Engineer: The target is a DUF4426 domain-containing protein from Gammaproteobacteria: MTKTRILIALSLFGFLSACGGPGENAEIPEAQPASASSADIGDYTVHFSAQSTDQLPPQIASAYNIVRSKNRAMLTVSIIRMSDNLSVHADVTVKTVNMTEQLKNVTLRLIEEPGTDGAPGAIYYVGVTPVANREMLKFDISVTPEGVDKESRVRFIRQFFTD

The starting design is an 81-residue minibinder: GIVRYTFKLTEKDGKVKTAEMEYDLDKKLFRVISSDIDLPEVLTIAQFKEIPEKLGLEMTVAVQEDSDDYDEFLDALLRSN

Predicted complex (target, then binder):
Amino acid sequence: MTKTRILIALSLFGFLSACGGPGENAEIPEAQPASASSADIGDYTVHFSAQSTDQLPPQIASAYNIVRSKNRAMLTVSIIRMSDNLSVHADVTVKTVNMTEQLKNVTLRLIEEPGTDGAPGAIYYVGVTPVANREMLKFDISVTPEGVDKESRVRFIRQFFTD
Amino acid sequence: GIVRYTFKLTEKDGKVKTAEMEYDLDKKLFRVISSDIDLPEVLTIAQFKEIPEKLGLEMTVAVQEDSDDYDEFLDALLRSN
Repeated sequence: MTKTRILIALSLFGFLSACGGPGENAEIPEAQPASASSADIGDYTVHFSAQSTDQLPPQIASAYNIVRSKNRAMLTVSIIRMSDNLSVHADVTVKTVNMTEQLKNVTLRLIEEPGTDGAPGAIYYVGVTPVANREMLKFDISVTPEGVDKESRVRFIRQFFTD
Repeated sequence: GIVRYTFKLTEKDGKVKTAEMEYDLDKKLFRVISSDIDLPEVLTIAQFKEIPEKLGLEMTVAVQEDSDDYDEFLDALLRSN
């Protein structure tokens, strides 16, 4: 399965099912939005996104104790093994750097969704970080999938608008 | 050096538009390789950073590689004024 088909299928079917599948659409429809990006690291694909928490459905934000705000962004990271398209555990750490060289660690929490009939469960890493108007943040994600010795880095820049 | 990357914009209806871009570290100019977005063929870093603001859209610039050229590119994008 290609990462493109996974993203498209999850976007399309996230609205149709309350049951879990690969982590992006079953119980957390906004966990990996259509704007999500991916990077291949060895035998894995890392899916990542950052979106303002005011874009979260209120029920989802409440379930995760996330304050909905234009001044906060939710980072979501998931790691998919290419051989079977299953999400896996990993050591994931994230730092941000902004335009004035302020460095922050983003605390991540693990979210596990149970599997359903015929569909495997899903594993995500989620963190929330404050953002300012017109702030550009570089996210520096370190990922070491379980059973792999080599750390890999995935980096992206996102600009936020809070007004 | 030349850095190649994918630029993504998320429109208000949820559709994602992409562009394949090059940034010349010496000339400090962007060049559009291919694009779903109506862009000039060549842009300065200031013009590139204006795109999300003018469209009212969120942008993402993502790179996979850990190289000095990519570090210099991300730093130039992050800290240019």

How does it sit?

Analyst: Every structure and binding outcome here is a prediction, with no measurement behind it. Binder strand 4 pairs with a target strand through backbone hydrogen bonds to R155 and I157. On binder helix 2, L74, L77 and L78 cover a patch including target V97, M99, M136 and I157. Binder acidic residues form salt bridges with target R134, R153, R155 and R158.

Engineer: What's the binding verdict on E to A at position 65 with L to V at position 77?

Analyst: No real change is predicted, so the start remains the incumbent. Loop residue 65 loses its backbone hydrogen bond to target R155 and the pose shifts, but the smaller valine still reaches target I157.

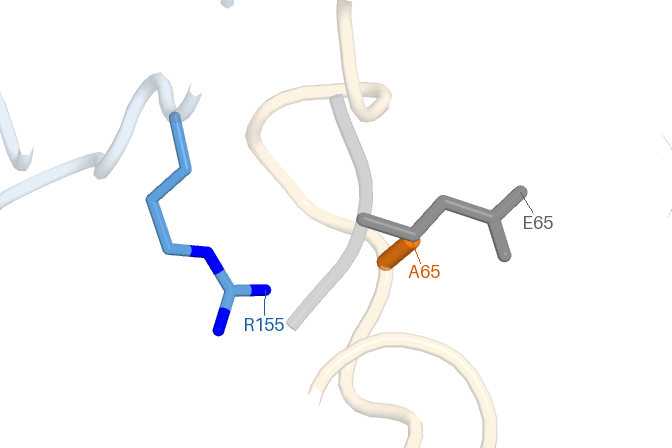
E to A at position 65 beside target R155, with the old side chain gray, the new orange and target residues blue. These views use one predicted model apiece and draw its polar contacts as dashes; the text goes by what most predictions agree on, which may be fewer bonds.

Engineer: Predict how L to N at position 78 with R to N at position 79 affects complex formation.

Analyst: It is predicted to be disfavored, with no reliable pose. Binder L78 lies against target V97, N98, M99 and M136, while R79 only grazes target E101. A polar amide probably suits that greasy patch poorly.

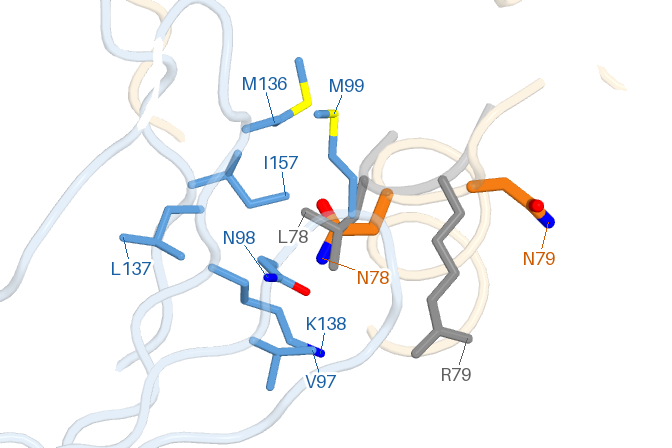
L to N at position 78 and R to N at position 79, with target V97, M99 and M136.

Engineer: Does T to Q at position 60 with L to F at position 77 undermine the incumbent?

Analyst: No, predicted binding improves greatly, and this mutant becomes the incumbent. On strand 4, glutamine keeps threonine's contact with target F156, reaches target R158 and hydrogen bonds to the target's S35 backbone. Phenylalanine spans target M136 as well as I157. Either longer reach could explain the gain.

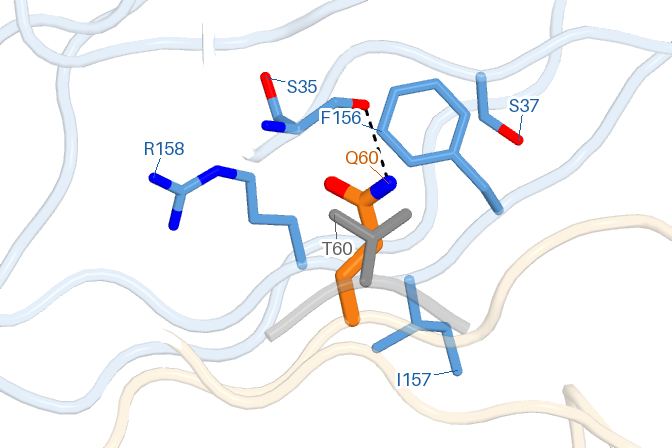
T to Q at position 60, with target S35, F156 and R158.

Engineer: Can you tell me whether Q to A at position 60 with D to N at position 71 damages the interface?

Analyst: Yes, predicted binding suffers badly. Alanine cannot span target S35, F156 and R158, and the pose shifts. On helix 2, neutral asparagine gives up salt bridges to target R153 and R155, though it hydrogen bonds to the latter.

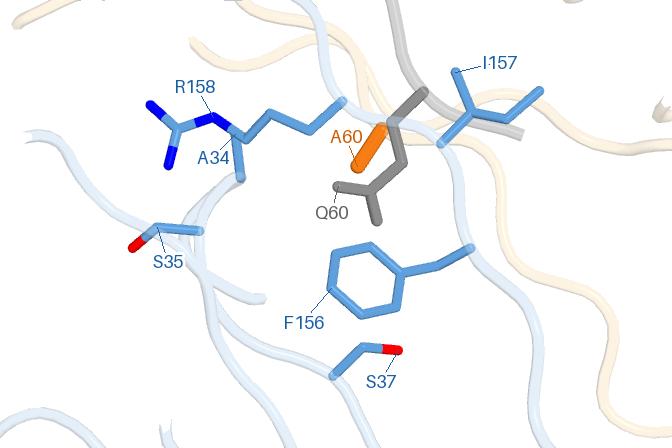
Q to A at position 60, with target S35, F156 and R158.

Engineer: How do L to F at position 57, Y to M at position 70 and L to V at position 74 alter the interaction?

Analyst: The modelled interaction is greatly diminished, with no dependable pose. Methionine lacks the hydroxyl for tyrosine's hydrogen bond to the target's R155 backbone, and valine may be too short to cover target K138, R155 and I157. Binder loop residue L57 makes little contact to begin with.

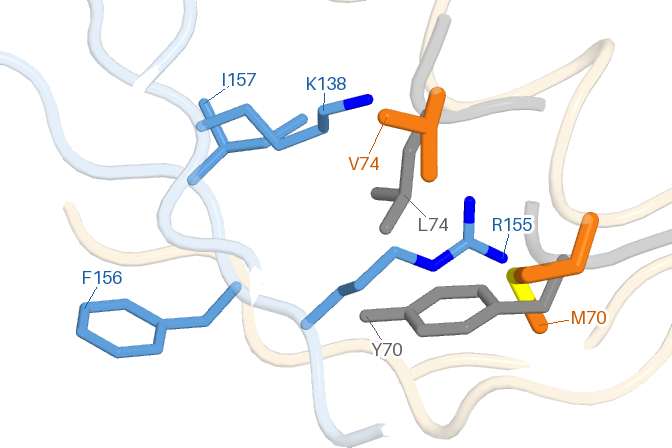
L to V at position 74 and Y to M at position 70, with target K138, R155 and I157.

Engineer: Describe the change in predicted affinity from V to A at position 63 with L to D at position 78.

Analyst: Predicted affinity falls sharply, and no trustworthy pose emerges. Binder V63 only brushes target R155, so the likelier cause is a charge replacing leucine against target V97, M99, M136 and I157.

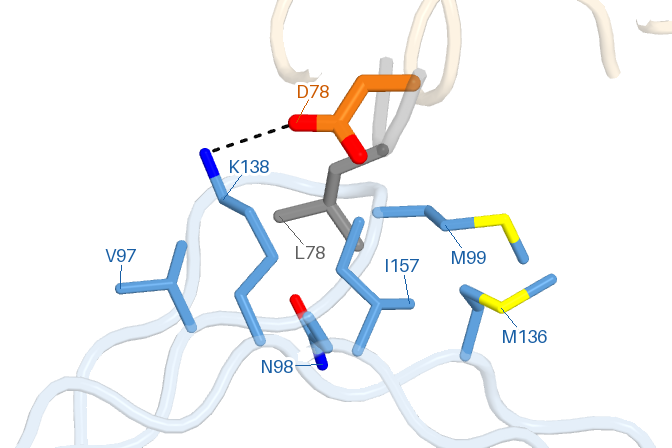
L to D at position 78, with target V97, M99, M136 and I157.

Engineer: What's the verdict on K to R at position 8 with D to N at position 75?

Analyst: Unfavorable, with much weaker predicted binding. On strand 1, arginine hydrogen bonds to the target backbone at A34 instead of A36. On helix 2, asparagine reduces a salt bridge with target K138 to a hydrogen bond. Binder E58 also loses target F160 and F161, so these conservative mutations seem to act beyond their own sites.

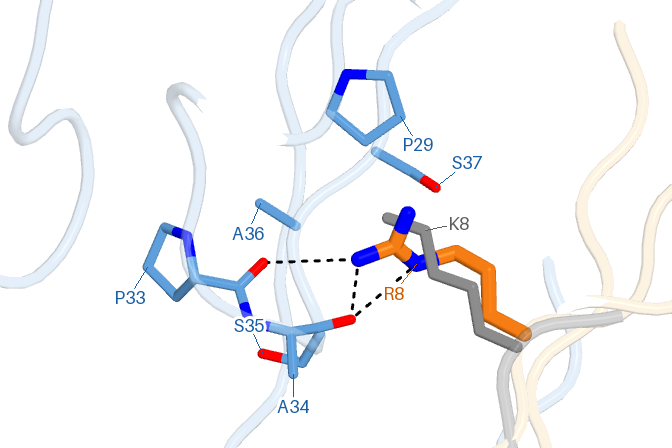
K to R at position 8, with target A34 and A36.

Engineer: Predict the effect of K to E at position 8 with E to Q at position 58 on complex formation.

Analyst: It is predicted to be strongly disfavored. Glutamate touches target A36 but cannot donate lysine's hydrogen bond. On strand 4, glutamine trades the salt bridge with target R158 for a hydrogen bond and loses target F160 and F161.

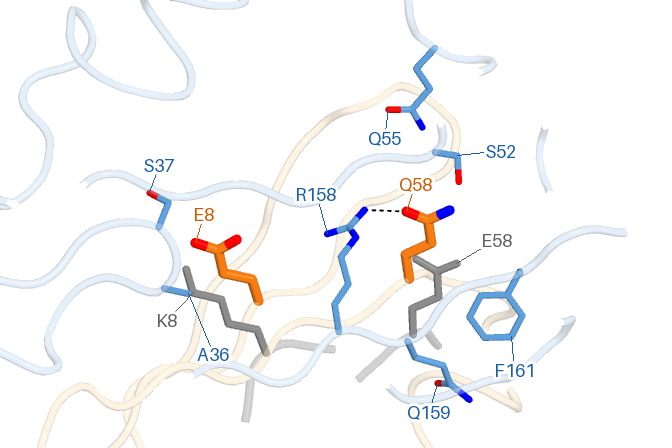
E to Q at position 58 and K to E at position 8, with target A36, R158 and F161.

Engineer: Do E to A at position 53, M to Q at position 59 and L to Y at position 78 undermine the incumbent?

Analyst: Yes, severely in the prediction, leaving the pose uncertain. Alanine cannot keep helix 1's salt bridge to target R134. Binder M59 and L78 both rest on target M136, where glutamine may be too polar and tyrosine too bulky.

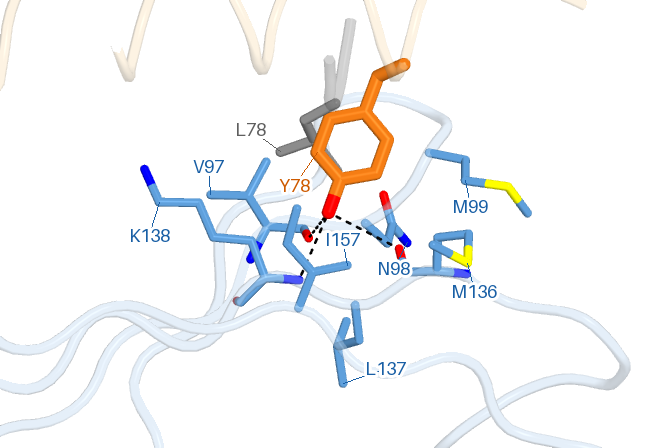
L to Y at position 78, with target V97, M99 and M136.

Engineer: Does E to Y at position 53 with L to I at position 74 damage the interface?

Analyst: Yes, binding is expected to suffer greatly. Tyrosine gains target F161 and a hydrogen bond to target D163 but forfeits the salt bridge to target R134. Isoleucine loses leucine's contact with target R155, and binder D75 loses its bridge to target K138. The new contacts apparently do not compensate.

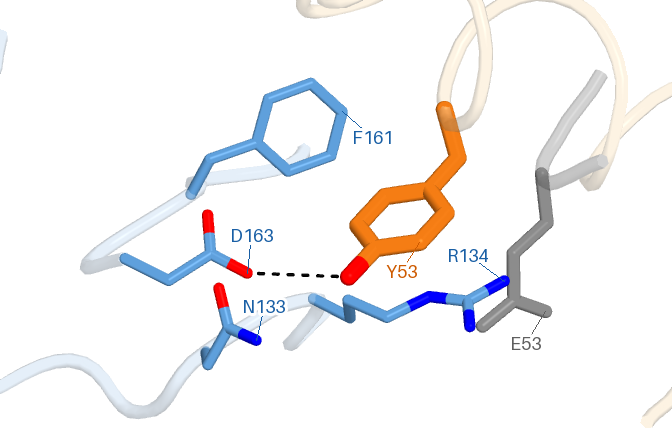
E to Y at position 53, with target R134, F161 and D163.

Engineer: State how V to G at position 16, E to D at position 58 and R to Y at position 79 alter the interaction.

Analyst: The computed interaction is diminished. Glycine removes strand 2's contact with target A34. The shorter aspartate still pairs with target R158 but misses F160 and F161. Tyrosine exchanges a salt bridge to target E101 for packing against target M99 and E101. Their separate effects are unresolved.

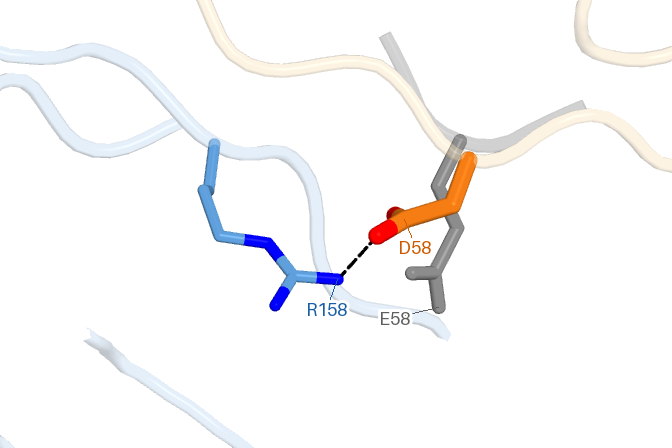
E to D at position 58 beside target R158, with the old binder laid onto the new pose.

Engineer: How does predicted affinity change with Y to V at position 5 and L to M at position 57?

Analyst: Predicted affinity rises, making this the incumbent. The contacts don't explain it: before and after, position 5 on strand 1 has no lasting target contact, and position 57 only skims target Q159 and F161.

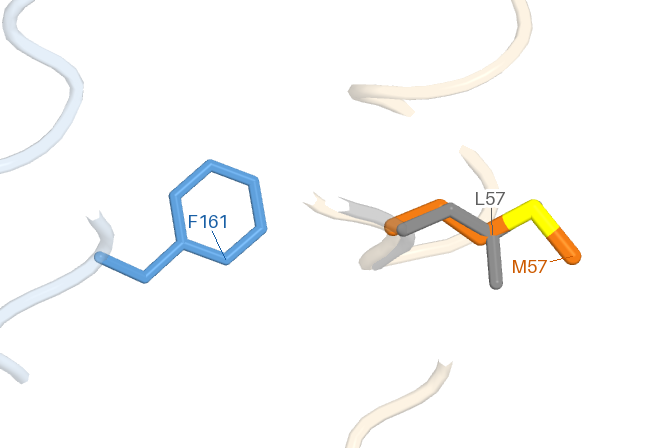
L to M at position 57, with target F161.

Engineer: What's the verdict on Y to E at position 70, D to Y at position 71 and R to Y at position 79?

Analyst: Favorable, with stronger predicted binding, so all three carry forward. Binder Y71 replaces two salt bridges with packing and a hydrogen bond to target R155. Binder Y79 trades its predecessor's salt bridge for packing on target M99 and E101, while position 70 loses a marginal contact. Broad aromatic surfaces may help, though Y79 also appears in an earlier losing mutant.

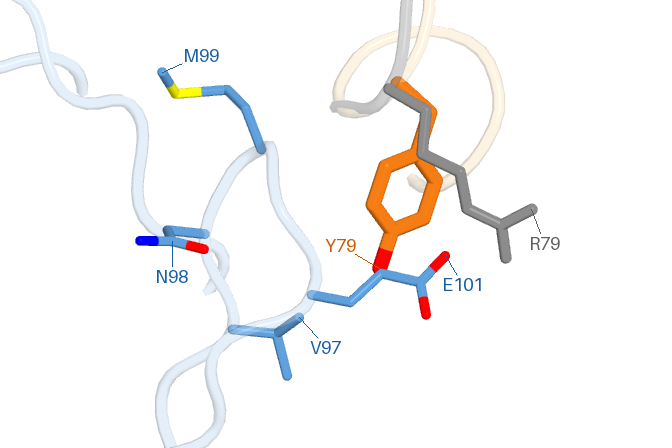
R to Y at position 79, with target M99 and E101.

Engineer: Predict how M to I at position 57, E to V at position 58 and F to E at position 77 affect complex formation.

Analyst: It is predicted to be heavily disfavored, without a credible pose. Position 57 is peripheral, but valine cannot form a salt bridge with target R158, and glutamate probably suits hydrophobic target M136 and I157 far less than phenylalanine does.

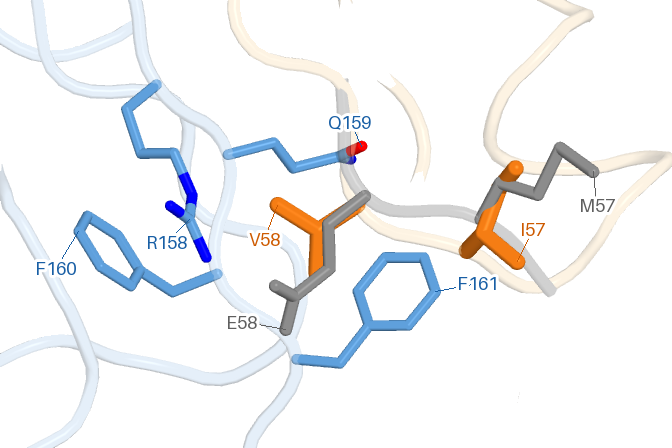
E to V at position 58 and M to I at position 57, laid onto the earlier pose beside target R158 and F161.

Engineer: Does E to L at position 58 with Y to I at position 79 undermine the incumbent?

Analyst: Yes, predicted binding weakens. Leucine still touches target F161 but loses the hydrogen bond there and the salt bridge to target R158. Isoleucine hardly reaches target M99 and E101, which tyrosine covers.

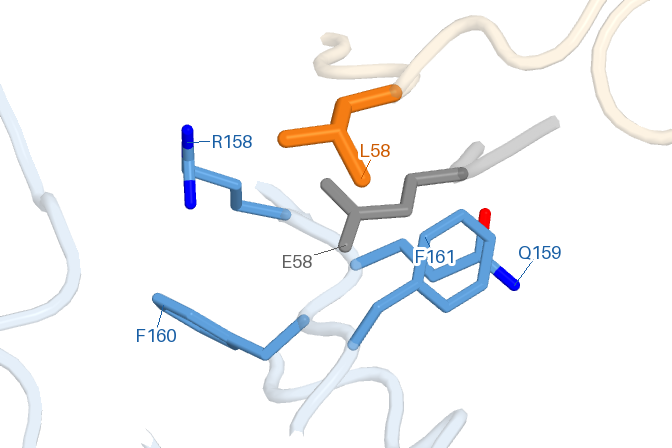
E to L at position 58, with target R158, F160 and F161.

Engineer: Can you tell me whether M to N at position 59 with D to I at position 66 damages the interface?

Analyst: Yes, binding is expected to suffer. Asparagine keeps the backbone pairing with target Q159 but loses methionine's packing there and on target M136. In the loop, isoleucine touches target A39 in place of a salt bridge to target R155.

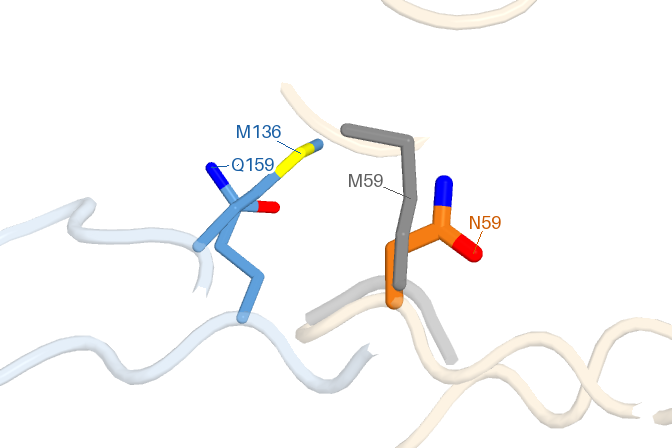
M to N at position 59, with target M136 and Q159.

Engineer: How do V to L at position 61 and Y to R at position 79 alter the interaction?

Analyst: The modelled interaction is diminished. Leucine keeps strand 4's backbone bond to target I157 but loses valine's packing there. Arginine regains the bridge to target E101 and gives up target M99. Binder Y71 also loses its hydrogen bond to target R155.

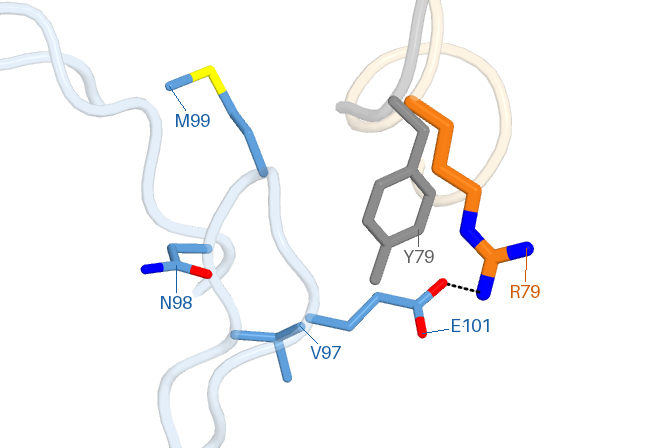
Y to R at position 79, with target M99 and E101.

Engineer: Describe the change in predicted affinity from E to R at position 58 with L to S at position 74.

Analyst: Predicted affinity falls steeply, with no convincing pose. Arginine may repel target R158, glutamate's former partner, and small, polar serine probably cannot replace leucine against target R155 and I157.

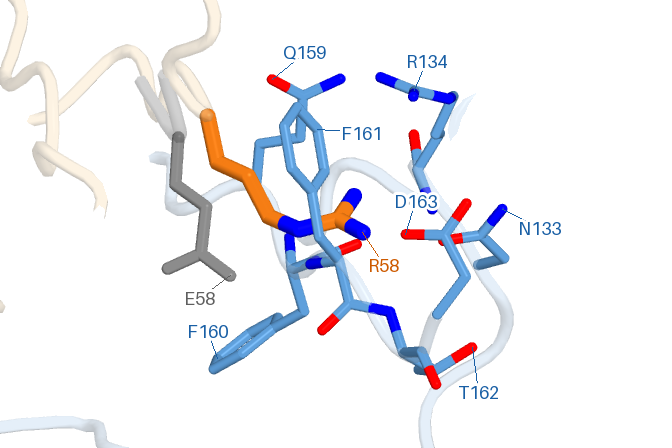
E to R at position 58, laid onto the earlier pose beside target R134, Q159 and F161.

Engineer: Which design is best overall?

Analyst: The one carrying V5, M57, Q60, E70, Y71, F77 and Y79. Its interface is confidently modelled, and it is predicted to bind far better than the start: GIVRVTFKLTEKDGKVKTAEMEYDLDKKLFRVISSDIDLPEVLTIAQFKEIPEKLGMEMQVAVQEDSDDEYEFLDAFLYSN

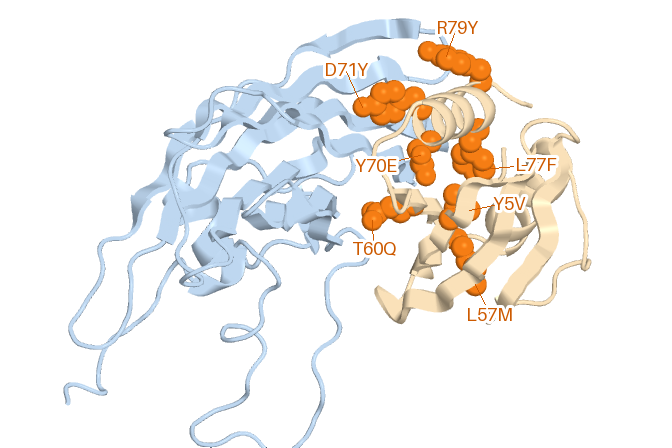
The final complex, with the target pale blue, the binder pale orange and side chains that differ from the start as orange spheres.

Engineer: What does this target want from a binder?

Analyst: The mutations come in groups, so individual roles are inferred. The predictions favor a strand paired with target I157 and Q159, with binder M59 and V61 adding hydrophobic packing. Alongside, they favor long polar side chains: E58 for target R158 and F161, and Q60 for target S35 and F156.

On helix 2, they favor hydrophobic L74, F77 and L78 over the patch around target M136 and I157, with tyrosines at 71 and 79 against target R155 and M99. Around these, binder K8 donates a hydrogen bond to target A36, and acidic E53, D66 and D75 meet target R134, R155 and K138.

They disfavor mutants that replace E58, put polar residues at 59, 74, 77 or 78, or cut Q60 back to alanine. Even conservative swaps at 8, 58, 61, 74 and 75 appear only in losing mutants, suggesting that length and shape matter alongside charge and polarity.